# Designing a minibinder for a DUF2284 domain-containing protein

Target sequence: MPFTLMISADPFKKYAEALLEKGVLSVKIIEPQTIETAPWVAFKCQFGCPHYGKNLCCPPHAPTYEQTRKIIDSYQTALLFHTHERQRVTEMAEETAKLMFFDGYYKVIAFGSGPCTLCKECTLQGCINPAKAKPSMEACGIDVFQTVRNNGYELNTLADRQSQSDNFGLILIY

Starting binder: MRDVRRFFDRFLRFFSRRQLRRVLIRFLRRQGFYFSPESTLSSLLRAAAQFTPEDLRQFRRFARRYARHHGHHDDDQ

Predicted complex (target, then binder):
């Protein structure tokens, strides 16, 4: 797997720096082909996650892994960021995607981490926070572990040494 | 991974850990991989563990140019 980026990272430097200023540990400009989707991801949600079906950002309301694959394949460039601050992933991804949109990346989309927490209880009748709600990568069928490994992260050893969770955000840019 | 570790061990015969950290952060940034300024050398080397032989060749070339323009002492003795 080549470490050399196949695309220029210069236009995205300012977004990476903004995320680092927010306390993000690292940011990588990645190719969408390194993002892995898998059918087994939703299975873990349905039979192992207490949030299944409980909000619009979770399965079965989130895109399937097949739909997610089609979405990802329509992009040329993505941004992946790493933080220990699980609670801030969705906020940071949304804010960064908003900046990208105003800079002309009209189809930018962002993924969050964990279940949606914007409401006490999701009504399932229509999102009342549509501008801020972001489904997690896992909810959309993305294999986060393999995706980050494809992009230079060694999670098993690092997690053991630091006793902190590793959390990632993803933005599909253009 | 062990080949990449040997490469950087040999690099440290001629450069301090602080110099290696500075060069590695800059090289990774040019490759679209941005790290916090507080990142340790260990964290950067973990990211570099996936370097191919071509990546190491490019890094060596980049480091030589950097040393010619920034070849100063390092506090990381």
């Amino acid at each position: 797997m080549p470490f050399t980026l196949m695309i220029s990272a210069d236009p995205f430097k300012k977004y990476a720096e903004a995320l680092l200023e927010k306390g993000v540990l690292s940011v990588k400009i990645i190719e969408p082909q390194t993002i892995e989707t898998a059918p087994w991801v939703a299975f873990k949600c349905q039979f192992g996650c207490p949030h299944y079906g409980k909000n619009l950002c979770c399965p079965p309301h989130a895109p399937t892994y097949e739909q997610t694959r089609k979405i990802i394949d329509s992009y040329q460039t993505a941004l992946l960021f790493h933080t220990h601050e699980r609670q801030r992933v969705t906020e940071m991804a949304e804010e960064t995607a908003k900046l990208m949109f105003f800079d002309g990346y009209y189809k930018v989309i962002a993924f969050g981490s964990g279940p949606c927490t914007l409401c006490k209880e999701c009504t399932l009748q229509g999102c009342i926070n549509p501008a801020k709600a972001k489904p997690s990568m896992e909810a959309c069928g993305i294999d986060v572990f393999q995706t980050v490994r494809n992009n230079g992260y060694e999670l098993n050893t690092l997690a053991d040494r630091q006793s902190q969770s590793d959390n990632f955000g993803l933005i599909l840019i253009y | 991974m062990r080949d990449v570790r040997r490469f950087f061990d040999r690099f440290l015969r001629f450069f301090s850990r602080r110099q290696l950290r500075r060069v590695l952060i800059r090289f990774l940034r040019r490759q679209g991989f941005y790290f916090s300024p507080e990142s340790t050398l260990s964290s950067l080397l973990r990211a570099a563990a996936q370097f191919t032989p071509e990546d190491l060749r490019q890094f060596r070339r980049f480091a030589r140019r950097y040393a010619r323009h920034h070849g100063h002492h390092d506090d990381d003795q």

All structures and effects on binding described here are computer predictions, not laboratory measurements.

## The binder's strand and the loop after it

Problem: I'm thinking about F33W, F35V, S36E and D55G for the binder. Worth it?

Solution: Probably not; binding is predicted to fall sharply. In the parent sequence, F33 rests against target K28 and Y153, F35 lies against target S26, and S36 makes a backbone hydrogen bond with target L25. D55, in helix 4, has no lasting contact. The variant cannot be placed reliably on the target, so its contacts are unknown and no single substitution can be blamed. The parent sequence stays.

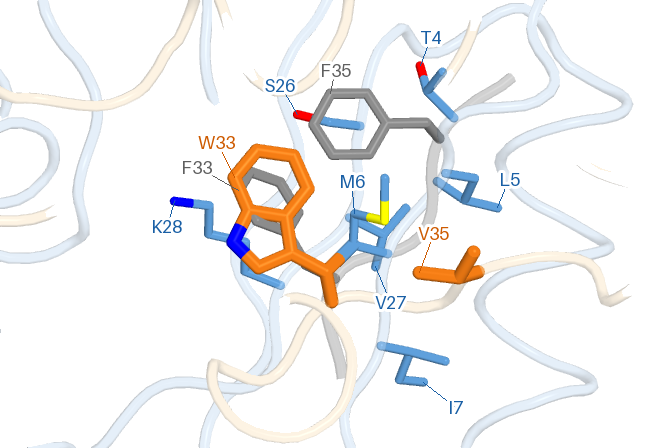
F33W and F35V near target S26, V27 and K28, with old side chains in gray, new ones in orange and target residues in blue. These views use one predicted model apiece and draw its polar contacts as dashes; the description keeps to bonds found in a majority of the models.

Problem: Would F33T, Y34W and D55E together be considered an affinity-maturing change?

Solution: No, they erode predicted affinity and are not kept. W34 retains the tyrosine's contacts with target K13, A16 and V27 and adds I29, but gives up a hydrogen bond to the backbone of target A9. The small T33 still touches target K28 but not Y153, and E55 makes no persistent contact. The binder shifts, and its Q50 loses a hydrogen bond to the backbone of target R149. Removing the ring at 33 may outweigh anything the tryptophan adds.

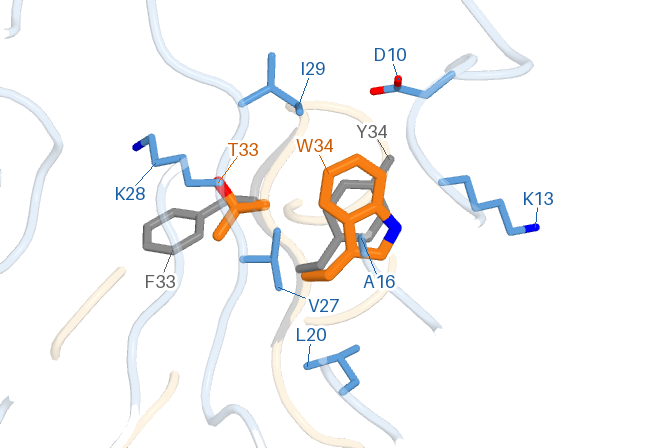
Y34W and F33T beside target K13, A16, V27, K28 and I29.

## Helix 3 and the strand's surroundings

Problem: May I ask whether R29A, A49R, R65Q and G71M are bad news for binding?

Solution: No, the prediction is good news, and this variant becomes the parent sequence. A49, in helix 3, had no lasting contact, whereas the long, positive R49 reaches target E154 and forms a salt bridge. Binder R46, a helical turn away, now leans on E154 too. Positions 29, 65 and 71 make no regular contact before or after, so the charge pairing is the likeliest explanation, although it is not tested alone.

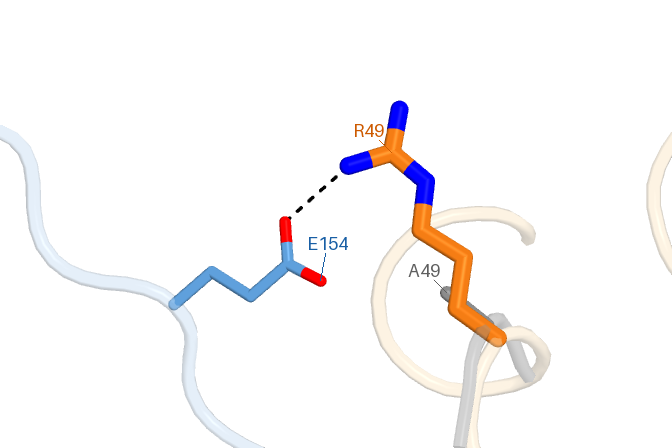
A49R next to target E154.

Problem: Would you expect L28A, S36H, R46D and R49Y to loosen the binder's hold?

Solution: Yes, the modelled hold loosens, so the parent sequence stands. Neither D46 nor Y49 engages target E154: the salt bridge is gone, and aspartate would tend to repel a glutamate. H36 keeps the backbone bond to target L25 and adds packing with L20 and L25, while A28 loses a faint touch on target F3. As the binder moves, its Y34 gains a hydrogen bond to target D10 but loses packing with V27, and its Q50 no longer nestles against target G152. Losing both arginines plausibly costs more than the histidine offers.

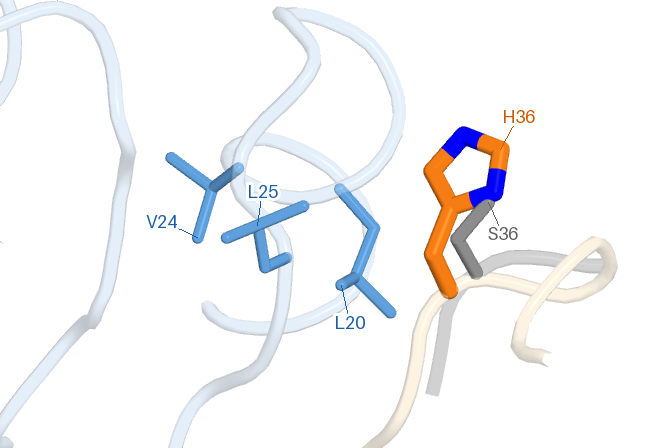
S36H beside target L20, V24 and L25.

Problem: Gain, loss or no change from Q31K, F33I, S42D and A47G?

Solution: A large predicted loss, and the variant is dropped. F33 touches target F3, K28 and Y153 in this parent, but the branched I33 reaches only K28. K31 and G47 lose light contacts, both including target F3, and position 42 remains unengaged. Binder R46 also lets go of target E154. The missing ring is a likely contributor, and glycine may also destabilize helix 3.

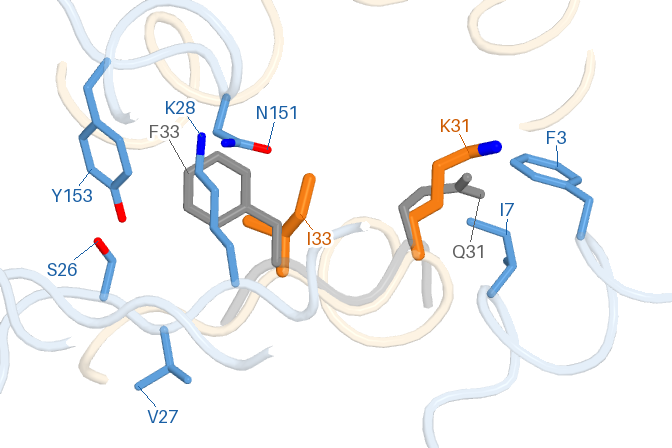
F33I and Q31K with target F3, K28 and Y153.

Problem: Is my colleague right that the F33M, R46Y, R49N variant binds more poorly than the parent sequence?

Solution: Yes, it is predicted to bind far more poorly, and it is set aside. The flexible M33 keeps target K28 and Y153 but loses F3. Y46 lies against target Y153 and E154, yet carries no charge, and the short, neutral N49 loses the salt bridge. The binder settles differently, with its Y34 hydrogen bonding to target D10. Since much of the packing survives, the lost charge pairing is a reasonable suspect, along with the lost ring at 33.

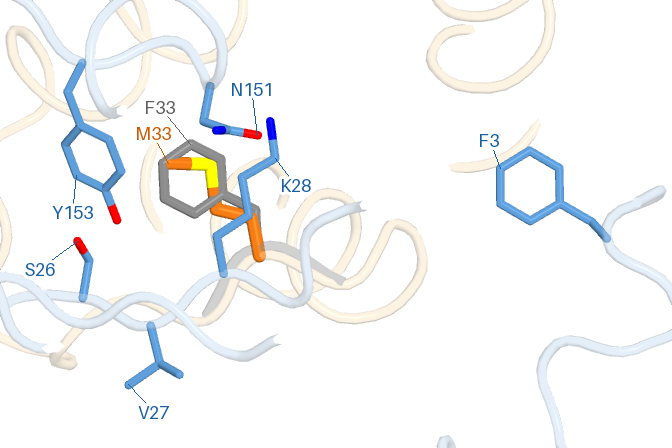
F33M near target F3, K28 and Y153.

## Helix 2

Problem: Is Q19R worth making in the binder?

Solution: Probably, yes. A gain in binding is predicted, and R19 is carried forward. Neither glutamine nor arginine at this helix 2 position keeps any contact with the target, so the contacts do not explain the gain. An effect on helix stability or long-range electrostatics is possible, but speculative.

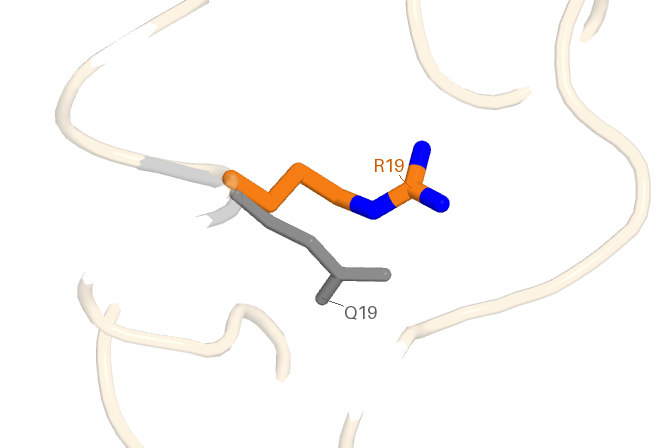
Q19R, with no target residue near enough to be drawn.

## The strand and its neighbours

Problem: Do F33I, S36P, Q50L and R68A count as affinity maturation?

Solution: No, computed affinity drops steeply, and the parent sequence remains. I33 again keeps target K28 and loses Y153. P36 touches target L20, but the backbone hydrogen bond to L25 disappears, as fits a residue with no amide hydrogen to donate. L50 sits against target G152 as glutamine did, and position 68 stays uninvolved. The binder is displaced, and its R46 leaves target E154. Both the lost ring and the broken backbone pairing could contribute.

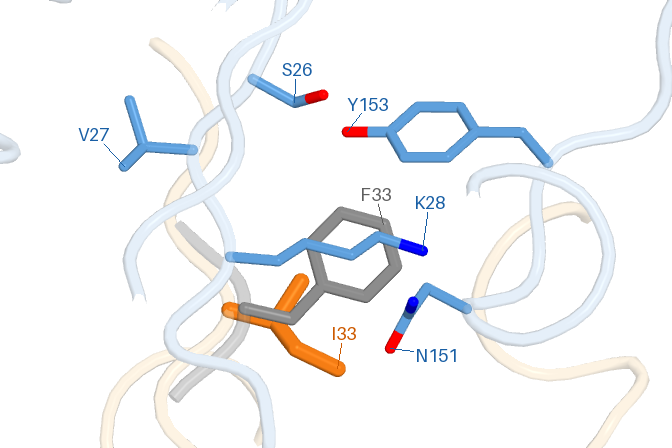
F33I beside target K28 and Y153.

Problem: If you don't mind my asking, is F33L bad news for binding?

Solution: Yes, it is predicted to be bad news, and F33 is retained. Leucine touches target K28 and picks up F3, but loses Y153. Because this substitution comes alone, it suggests that hydrophobicity is not enough here. A flat aromatic ring seems better able to span the lysine's aliphatic stem and the tyrosine.

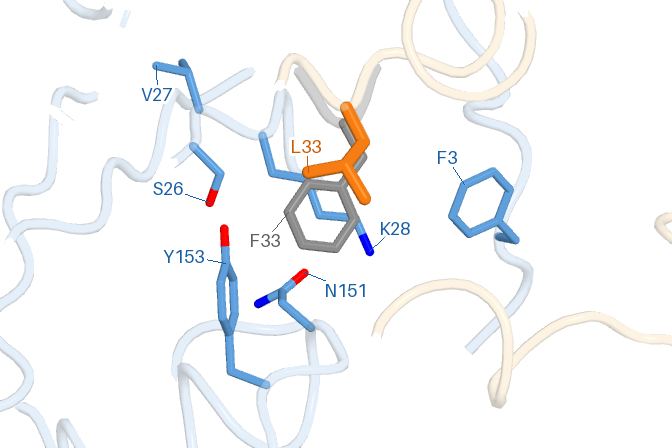
F33L among target F3, K28 and Y153.

Problem: Should I expect Y34L, F35Y, R49K and H69L to loosen the hold on the target?

Solution: Yes, it is expected to loosen greatly, and none of them is adopted. In the parent sequence, Y34 hydrogen bonds to target D10, lies against K13 and A16, and pairs its backbone with V27. F35 touches target S26, R49 bridges to target E154, and H69 has no stable contact. No trustworthy arrangement emerges for the variant. Leucine cannot make the tyrosine's side-chain hydrogen bond, and Y35 adds a polar group, but their effects cannot be separated from those of K49 and L69.

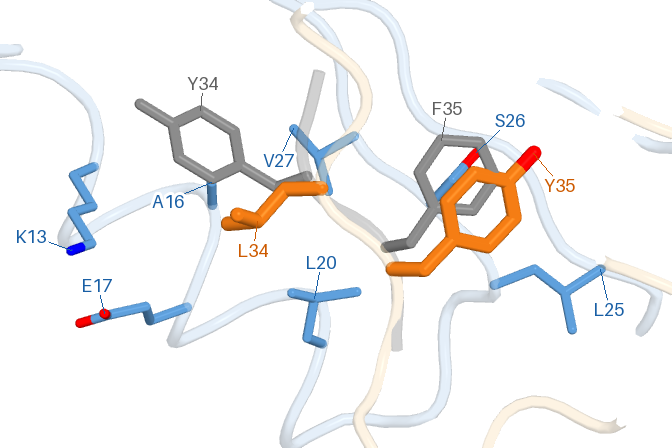
Y34L and F35Y near target K13, A16, S26 and V27.

Problem: F35L: gain, loss or no change?

Solution: Loss, and a large one in the prediction, so F35 stays. Leucine touches target S26 just as phenylalanine does, so the contacts do not account for the drop. Perhaps the ring fills the space better or helps hold the binder's strand in shape.

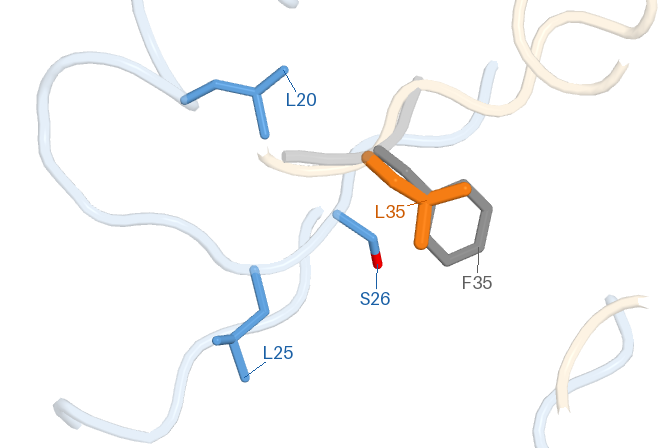
F35L beside target L20, L25 and S26.

Problem: My colleague thinks the F33E variant binds more poorly than the parent sequence. What is your opinion?

Solution: The prediction agrees with your colleague by a wide margin, and the substitution is rejected. E33 stays against target K28 and even forms a salt bridge with it, but Y153 is lost and the binder changes position. An exposed charge pair apparently cannot replace aromatic packing at this site.

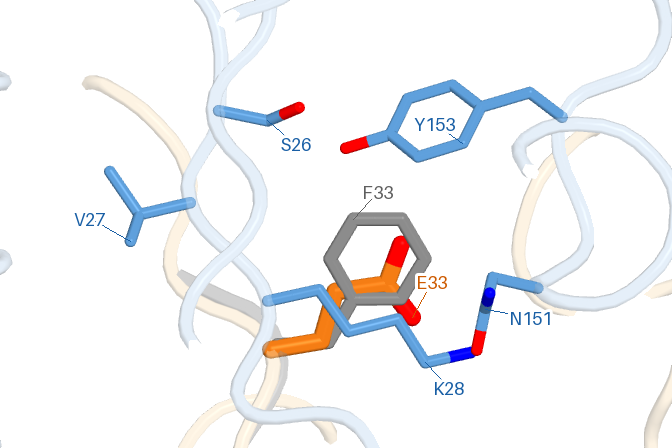
F33E near target K28 and Y153.

Problem: I'm considering R30F, F35M and Q50S. Are they worth it?

Solution: Probably not; weaker binding is predicted, and the parent sequence is unchanged. In helix 2, F30 settles against target L5 and M6, where arginine only grazed M6. However, M35 merely brushes target L20, L25 and S26, and the shorter S50 hardly reaches target G152. The binder moves, and its R46 loses target E154. The new hydrophobic contact seems too little to offset looser packing elsewhere.

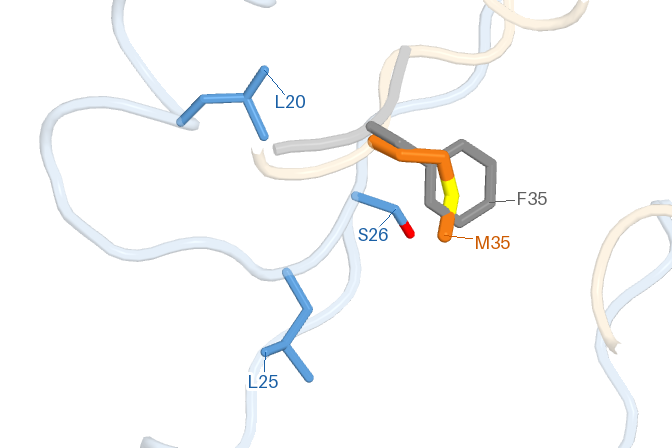
F35M with target L20, L25 and S26.

Problem: Would R30L, F33A, Y34F and S39D mature the binder's affinity?

Solution: No, predicted affinity erodes badly, and the variant is discarded. It has no dependable placement, so only the chemistry can be compared. A33 lacks the ring that met target K28 and Y153, and F34 lacks the hydroxyl that bonded to target D10. The replaced R30 and S39 only skimmed target M6 and L25, respectively. Stripping the ring from 33 is a plausible cause, though not an isolated one.

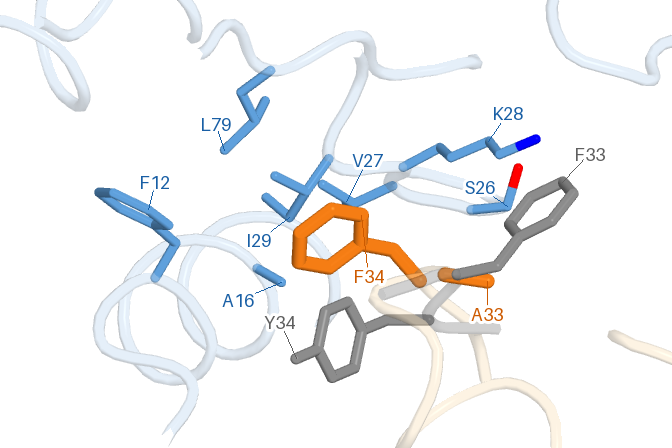
Y34F and F33A near target A16, V27 and K28, with the variant laid onto the earlier design's pose.

Problem: Could I ask whether F33W, Y34W and E54A spell bad news for binding?

Solution: No, they are predicted to be good news, and all are kept. W33 preserves the contacts with target K28 and Y153, adds G152, and hydrogen bonds to Y153. W34 gives up the hydrogen bond to target D10 but spreads across D10, F12, K13, A16, V27 and I29, keeping its backbone bond to V27. Position 54, in helix 4, is unengaged either way.

The broader indole rings probably explain the gain, though neither is tested alone. Each appeared earlier in a losing variant, W33 alongside F35V and W34 alongside F33T, so their value may depend on keeping the neighbouring aromatics.

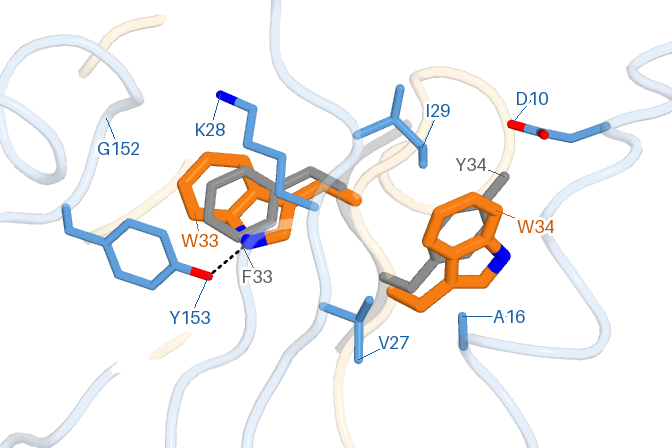
Y34W and F33W against target D10, A16, V27, K28, I29, G152 and Y153.

## The whole interface

The best design carries Q19R, R29A, F33W, Y34W, A49R, E54A, R65Q and G71M. Its interface is modelled with confidence, and it is predicted to bind far better than the starting binder.

Its sequence: MRDVRRFFDRFLRFFSRRRLRRVLIRFLARQGWWFSPESTLSSLLRAARQFTPADLRQFRRFARQYARHHMHHDDDQ

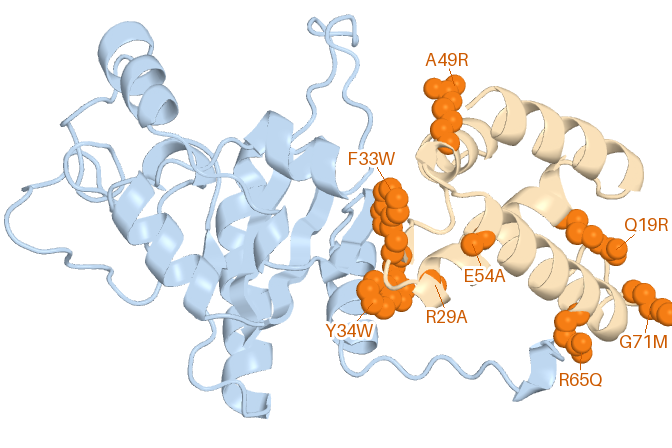
The whole complex, with the target pale blue, the binder pale orange and side chains that differ from the start as orange spheres.

The predictions favor a short binder strand paired with the target's own, through backbone hydrogen bonds from binder G32, W34 and S36 to target I29, V27 and L25. That strand does best with three aromatic side chains: tryptophan at 33 against target K28 and Y153, tryptophan at 34 over the patch around target F12, K13 and A16, and phenylalanine at 35 against target S26. In helix 3, arginines at 46 and 49 suit target E154, with R49 making the salt bridge. Arginine at 19 is also favored, for no evident structural reason.

The clearest things to avoid are leucine or glutamate at 33 and leucine at 35, each predicted to weaken binding alone. On less direct evidence, the predictions also disfavor other non-aromatic residues along the strand, proline at 36, and removing the positive charges that face target E154.